The target is a response regulator from Desulfobulbaceae.

Target sequence: MLKILVVDDDAANCLLLRAHLENYGKSEIADNGEEALEAVKHSLDIGEPYDLICLDIMMPMMDGNETLRNIRDMEEDAKNSGISQSPSKIIMTTALGDIKTVFESYDNLCDAYLQKPIKKAALLKALVELKLIHNANKPQTK

Starting binder sequence: SHAERAKAEKFVSRTEGQADELVDLGRESGDPEARIRELVDIKRNYFLDKNPQFSEELRDEVRRKFKALEDRLLEMLKQ

Backbone model:
């Protein structure tokens, strides 16, 4: 079962993703970038890093790209301290119509992009491609 | 307040925009009608519990809108 963090300031988006993922992992929710960073720091501190982070780009105050950079910095610090070895797979989510342009503009720190509202089939296909699950029609531990 | 009403209207509108995805989640389950009712209940309750400052009038409006959404999703399920 995957350890999952869903980060979006809109609860409706968080709850949709949690429903899509309910058979593949335990989803925790952060409704802003600061909560996300606290959750990631805690997960690294206790040696239970997230396998998957779904991260909204367009959040008020600390946007998703800033959050992404901070997460990767924390993961690098943890790796250098011998705590965690594998970075989380991070899927950025966006309402923007041109995902390619957004991806090219911000960097290569994330692993995938998906457009909201997130369709279950698209999400599970991404998880298979990222090697987080083996089969889109079958939960990892059931 | 204006901000509270705007927050509630945004959440309801976003959830209504997910209607196709919610119906599909129902269709995948062994009991689609029960699953749809469950998903609507979870979303409504989560949002209201996260906003204890809302007036009872605003809470009742959210409940009414979620009841209307549930009815719509159940009708879409029949299509």

All structures and binding effects described here are computed rather than measured, and they may be mistaken.

The first variant carries E28R. Binder residue E28, on helix 1, forms a salt bridge with the target's K120. Swap in E28R and the binder ends up, by prediction, a much weaker binder. The model cannot place it on the target with confidence. The likely reason is charge reversal: glutamate attracts the lysine, whereas arginine would repel it.

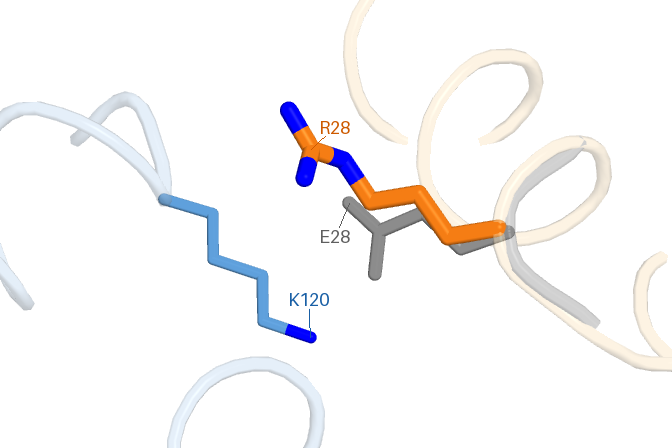
E28R near target K120, with the variant laid onto the earlier design's pose, the old side chain in gray, the new one in orange and target residues in blue. Throughout, dashed lines are the polar contacts of just the one model drawn; the text follows the consensus of the predictions, so the two can differ.

Next comes Q18Y, in the middle of helix 1. The binder's Q18 hydrogen-bonds to the backbone of target A12 and to N13, while resting against A12 and L16. The Q18Y variant's predicted grip on the target is far looser than before. No reliable pose emerges. Tyrosine probably cannot reproduce the hydrogen bonds of the glutamine amide, and its ring may be too bulky for the space.

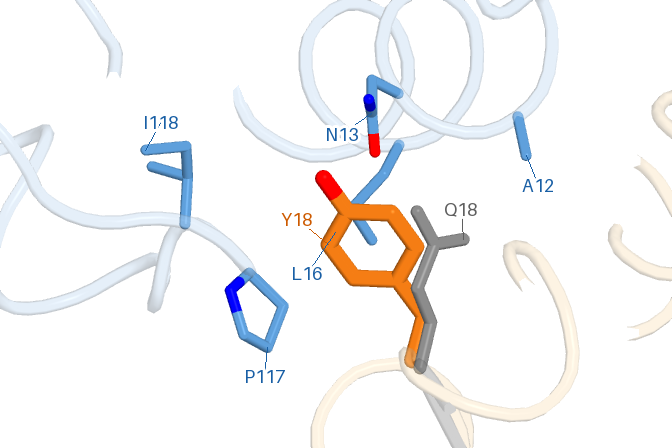
Q18Y, overlaid on the earlier pose, with target A12, N13, L16, P117 and I118.

E16Q removes a negative charge from helix 1, at a binder position with no lasting contact with the target. Predicted affinity following E16Q, with the starting design as reference, increases, and the mutation is kept. Glutamine makes no lasting contact either, so the contacts do not explain the gain. An effect on the helix itself or on long-range electrostatics is possible.

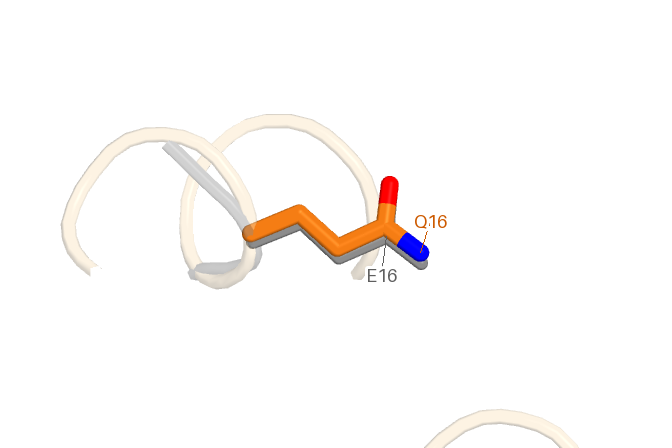
E16Q, with no target residue close enough to be drawn.

G26A adds a methyl group later in helix 1, where the binder's glycine has no steady partner on the target. When introduced into this binder, G26A is predicted to impair binding. The variant's placement becomes uncertain, and no lost contact accounts for that. Alanine usually favors a helix more than glycine does, but here it might crowd the binder's own fold.

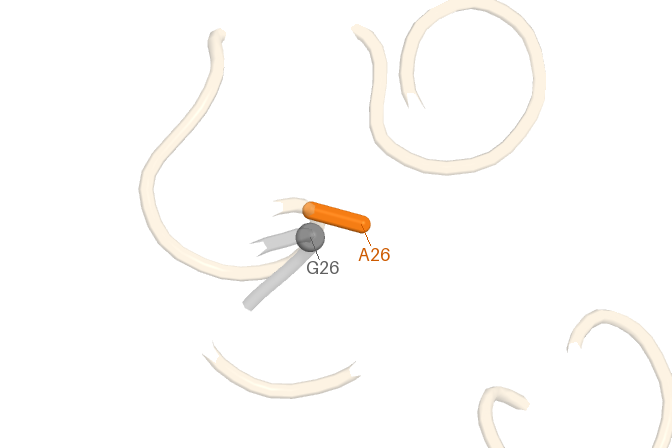
G26A, with no target residue near enough to show.

R14N shortens a side chain on helix 1. The binder's R14 forms a salt bridge with target D10 and lies against D10 and A12. Swap in R14N and the modelled binder ends up much stronger, so N14 joins Q16 in the best design so far. Asparagine stays against D10 and hydrogen-bonds to it, giving up the salt bridge and the contact with A12. A short, neutral donor may reach this aspartate with less crowding and less loss of flexibility than a long, charged one.

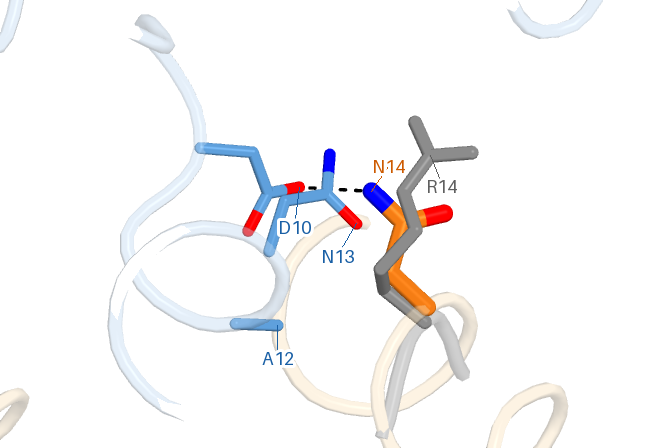
R14N beside target D10, A12 and N13.

Q18L returns to the binder glutamine that hydrogen-bonds to target A12 and N13 and touches L16. The Q18L variant's computed grip is far looser than that of the best design so far. Its pose is again unreliable. Leucine is close to glutamine in size but has no polar group, which suggests that filling the space is not enough and that the hydrogen bonds matter.

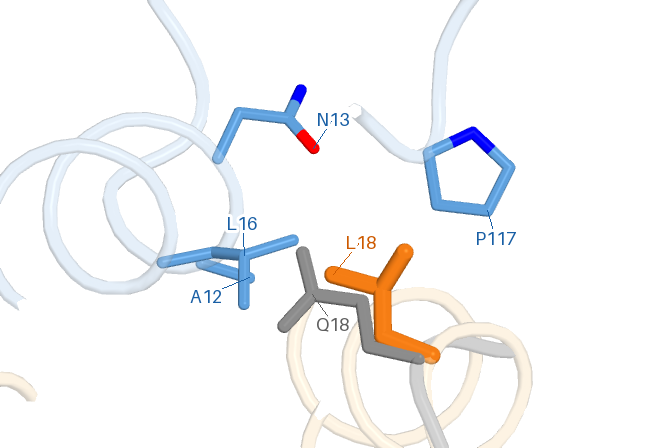
Q18L, overlaid on the earlier pose, with target A12, N13, L16 and P117.

K43V is on helix 2, where the binder's lysine hydrogen-bonds to the backbone of target A12 and leans on L15. Predicted affinity following K43V decreases sharply. The model finds no dependable way to dock the variant. Valine is probably too short to reach the surface that lysine covers, so it would give up the existing contacts and offer nothing in exchange. Its branching next to the backbone also suits helices poorly.

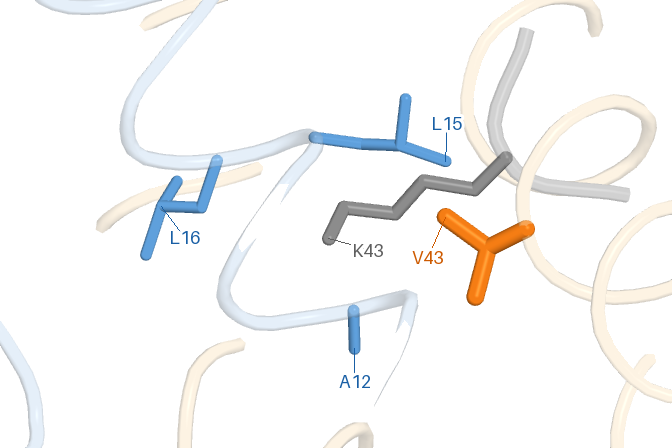
K43V facing target A12, L15 and L16.

V62I enlarges a binder residue on helix 3 that makes no regular contact with the target. When introduced into this binder, V62I has no appreciable effect on predicted binding, and V62 stays. Isoleucine does not engage the target either. A conservative change away from the interface plausibly leaves the binding surface undisturbed.

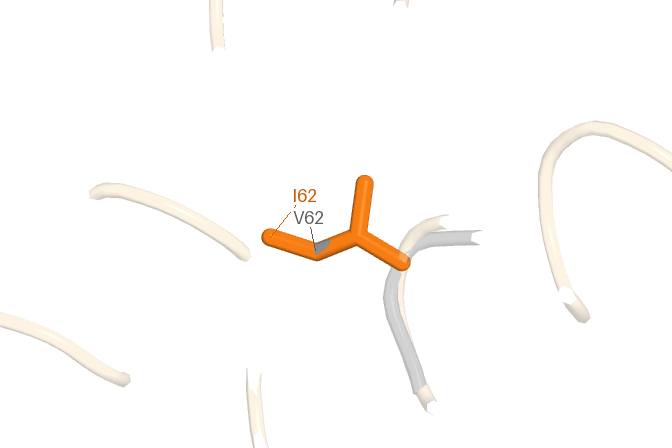
V62I, with no target residue within drawing range.

Y46M replaces an aromatic residue on helix 2. In the best design so far, Y46 sits against the target's A11, L15 and I29. Swap in Y46M and the binder is expected to end up far weaker. No trustworthy complex is obtained. Methionine is hydrophobic too, but it is narrow and flexible, and this nonpolar patch seems to need the broad, rigid face of a ring.

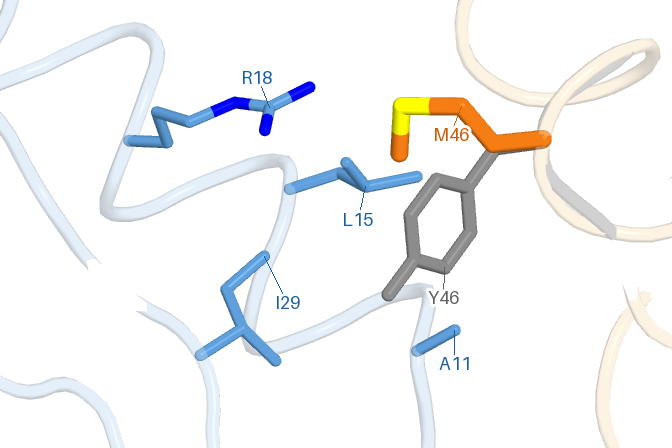
Y46M, overlaid on the earlier pose, with target A11, L15, R18 and I29.

K10R exchanges one positive residue for another early in helix 1, where the binder's lysine pairs with target D9. The K10R variant's modelled grip is no tighter or looser than before, and lysine is retained. Arginine forms salt bridges with both D9 and D10. The added pairing may be worth little because water competes well for charged groups at the edge of an interface.

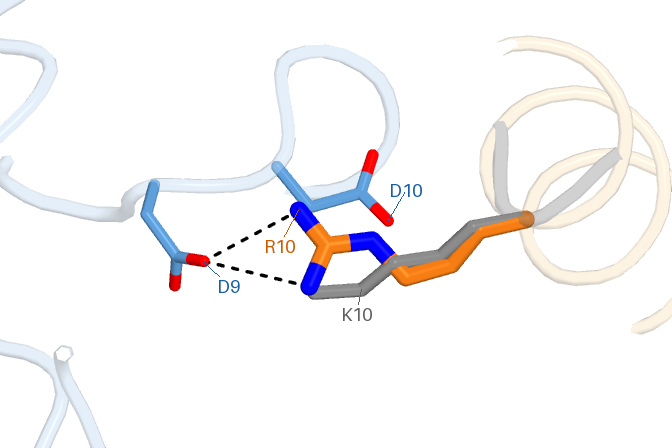
K10R beside target D9 and D10.

E21L makes a helix 1 position hydrophobic. The binder's E21 lies along target L16 and P117 and forms a salt bridge with K119. Predicted affinity following E21L, with the best design so far as reference, decreases greatly. The variant has no well-defined position on the target. Leucine might suit L16 and P117, but it cannot pair with K119, and losing that charge is the likely cost.

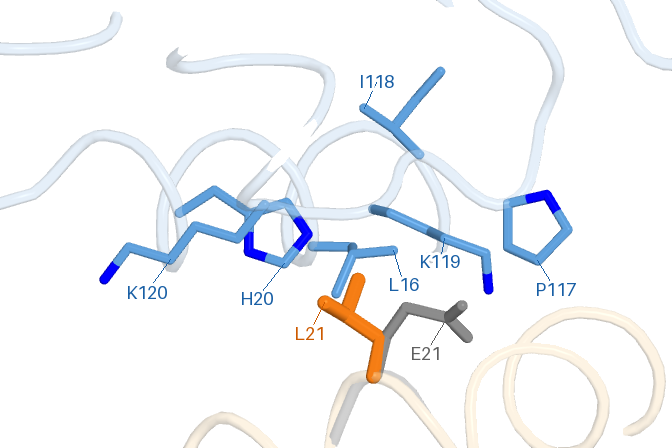
E21L, overlaid on the earlier pose, with target L16, H20 and P117 through K120.

N14K changes the binder asparagine that touches and hydrogen-bonds to target D10. When introduced into this binder, N14K is predicted to impair binding severely. The docking becomes uncertain, even though lysine could in principle pair with the aspartate. Both lysine and the original arginine fare much worse than asparagine, so this site appears to prefer a compact polar group to a long positive one.

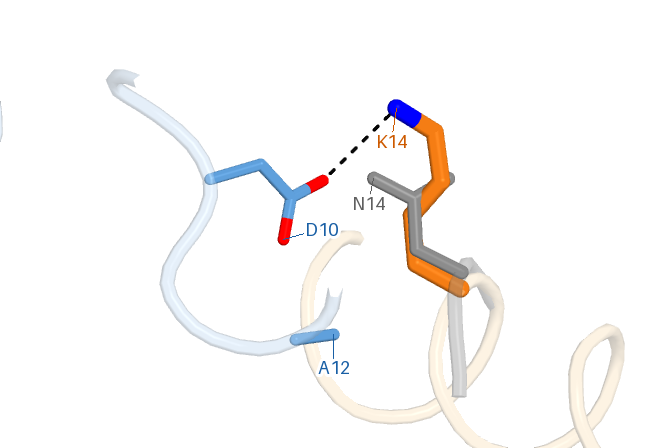
N14K near target D10 and A12.

L39R puts a charge on helix 2, where the binder's leucine only grazes target A19. Swap in L39R and the binder ends up weaker in the prediction. Arginine does form a new salt bridge, with target E22, yet this fails to pay for the change. Leucine may be supporting the binder's own packing, and arginine may also compete with binder R35, which already pairs with E22.

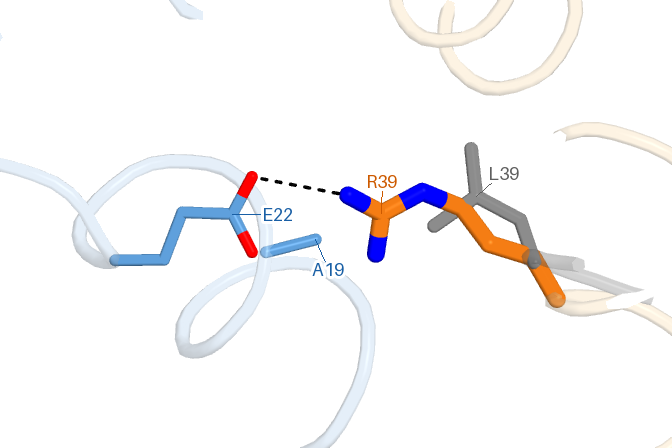
L39R with target A19 and E22.

Q18E keeps the shape of the binder's glutamine, whose amide hydrogen-bonds to the target's A12 backbone and N13, but makes it an acid. The Q18E variant's predicted grip is much looser than before. The model cannot settle on a pose. Glutamate cannot donate a hydrogen bond and would put a charge into a close-fitting site. Together with tyrosine and leucine, it points to a need for the neutral amide itself.

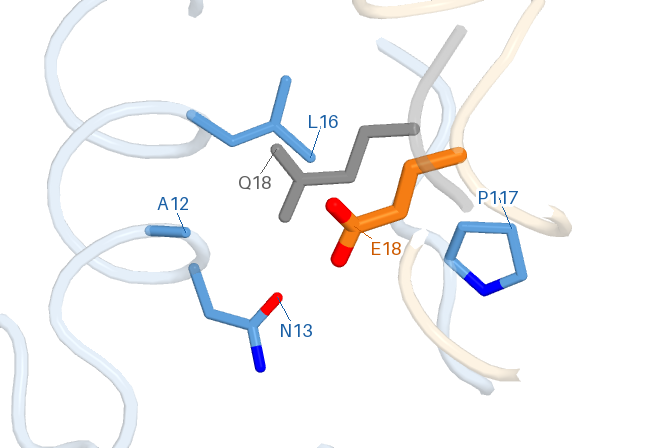
Q18E among target A12, N13, L16 and P117.

E21N places a shorter, neutral side chain where the binder's glutamate pairs with target K119 and touches L16 and P117. Computed affinity following E21N decreases steeply. Asparagine contacts L16, H20 and K119 and hydrogen-bonds to the backbone of I118, but the salt bridge and the P117 contact are gone. Leucine and asparagine both remove the negative charge, which supports the inference that pairing with K119 is the main job here.

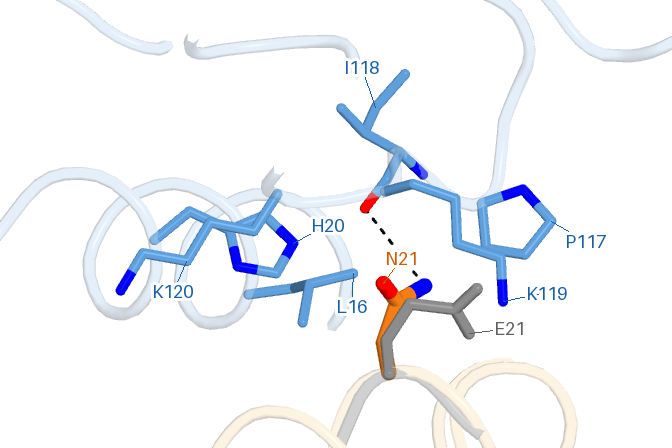
E21N among target L16, H20 and P117 through K120.

L39V shrinks the helix 2 leucine that brushes target A19. When introduced into this binder, L39V greatly impairs predicted binding. Valine has no persistent contact with the target, but losing so light a touch hardly explains so large a drop. Since arginine also does worse than leucine, L39 may help hold the binder's helices in their binding arrangement.

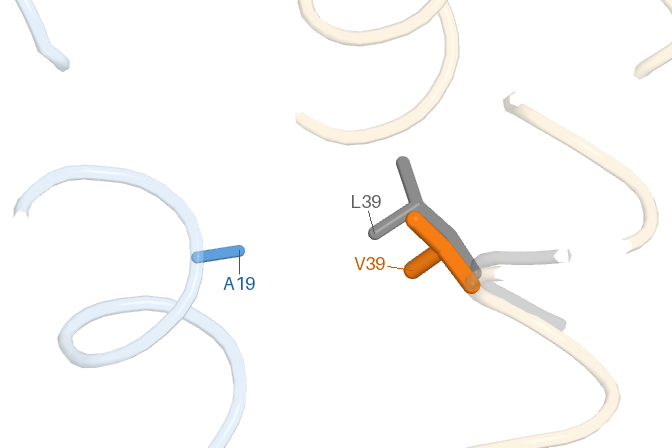
L39V opposite target A19.

L25I replaces a helix 1 leucine with its isomer. The binder's L25 rests against target A19 and H20. Swap in L25I and the modelled binder ends up much weaker. Isoleucine keeps the contact with H20 but loses A19. The two residues have the same volume and similar hydrophobicity, so shape is the probable cause: branching nearer the backbone changes which surfaces the side chain can reach.

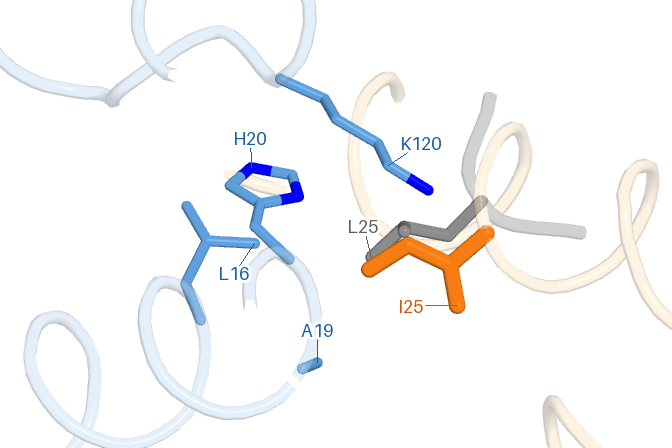
L25I with target L16, A19, H20 and K120.

K43F puts an aromatic ring on helix 2, in place of the lysine that touches target L15 and hydrogen-bonds to the A12 backbone. The K43F variant's predicted grip is tighter than before, and F43 is carried forward with Q16 and N14. Phenylalanine gives up the hydrogen bond and lies against A12, L15 and L16. That bond is therefore dispensable if enough nonpolar contact replaces it. The ring seems large enough to cover this patch, where valine probably falls short.

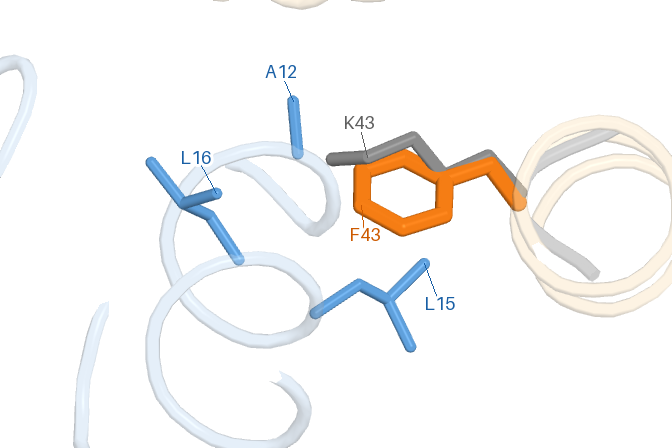
K43F against target A12, L15 and L16.

K10Y changes the binder lysine that pairs with target D9 and now also touches D10. Predicted affinity following K10Y, with the best design so far as reference, is maintained, and K10 stays. Tyrosine rests against D10 and forms no salt bridge. Neither adding a charge pair with arginine nor removing one with tyrosine makes a clear difference, so this position appears to contribute little.

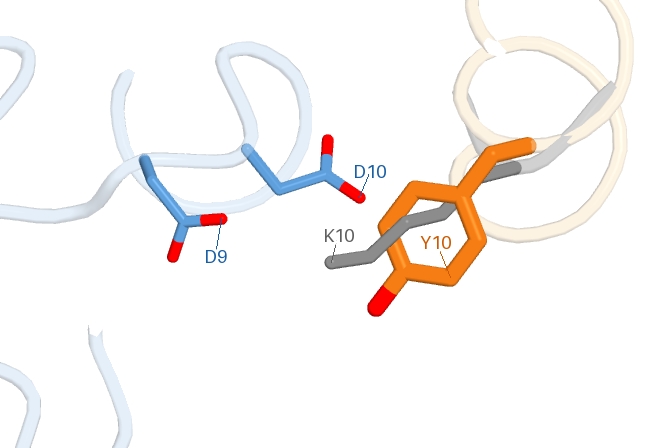
K10Y beside target D9 and D10.

The best design overall carries R14N, E16Q and K43F. It is predicted to bind far better than the starting design, and its interface is modelled with confidence.

Final binder sequence: SHAERAKAEKFVSNTQGQADELVDLGRESGDPEARIRELVDIFRNYFLDKNPQFSEELRDEVRRKFKALEDRLLEMLKQ

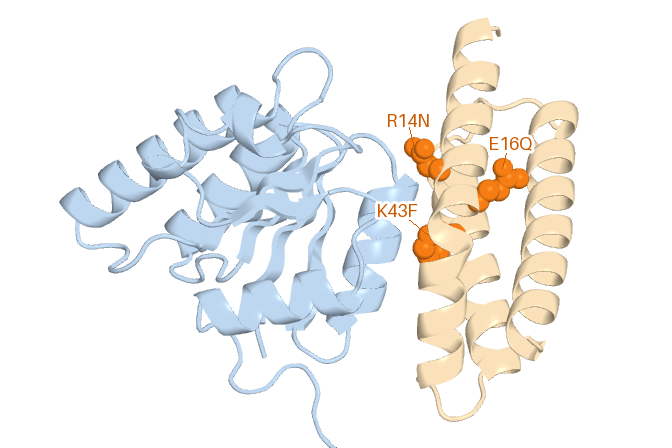
The whole final complex, with the target in pale blue, the binder in pale orange and the side chains that differ from the start as orange spheres.

The predictions favor a binder that covers the target's nonpolar helical surface with well-fitted side chains. That means aromatic rings at binder positions 43 and 46, which together span target A11, A12, L15, L16 and I29, and leucine at 25 against A19 and H20. Among the polar residues, they favor glutamine at 18 for the target's A12 backbone and N13, and a short asparagine at 14 for D10. Glutamates at 21 and 28 meet the target's K119 and K120. Binder F11 against A11 and A12, R35 with E22, and K50 with D31 complete the modelled interface, though their importance is untested.

The predictions also favor Q16, G26 and L39, which have little or no contact with the target, while binder positions 10 and 62 tolerate the changes tried. They argue against removing or reversing the negative charges at 21 and 28, replacing the amide at 18, placing a long positive side chain at 14, and using valine or isoleucine where a leucine or a ring fits. An extra salt bridge is not enough on its own to improve predicted binding to this target.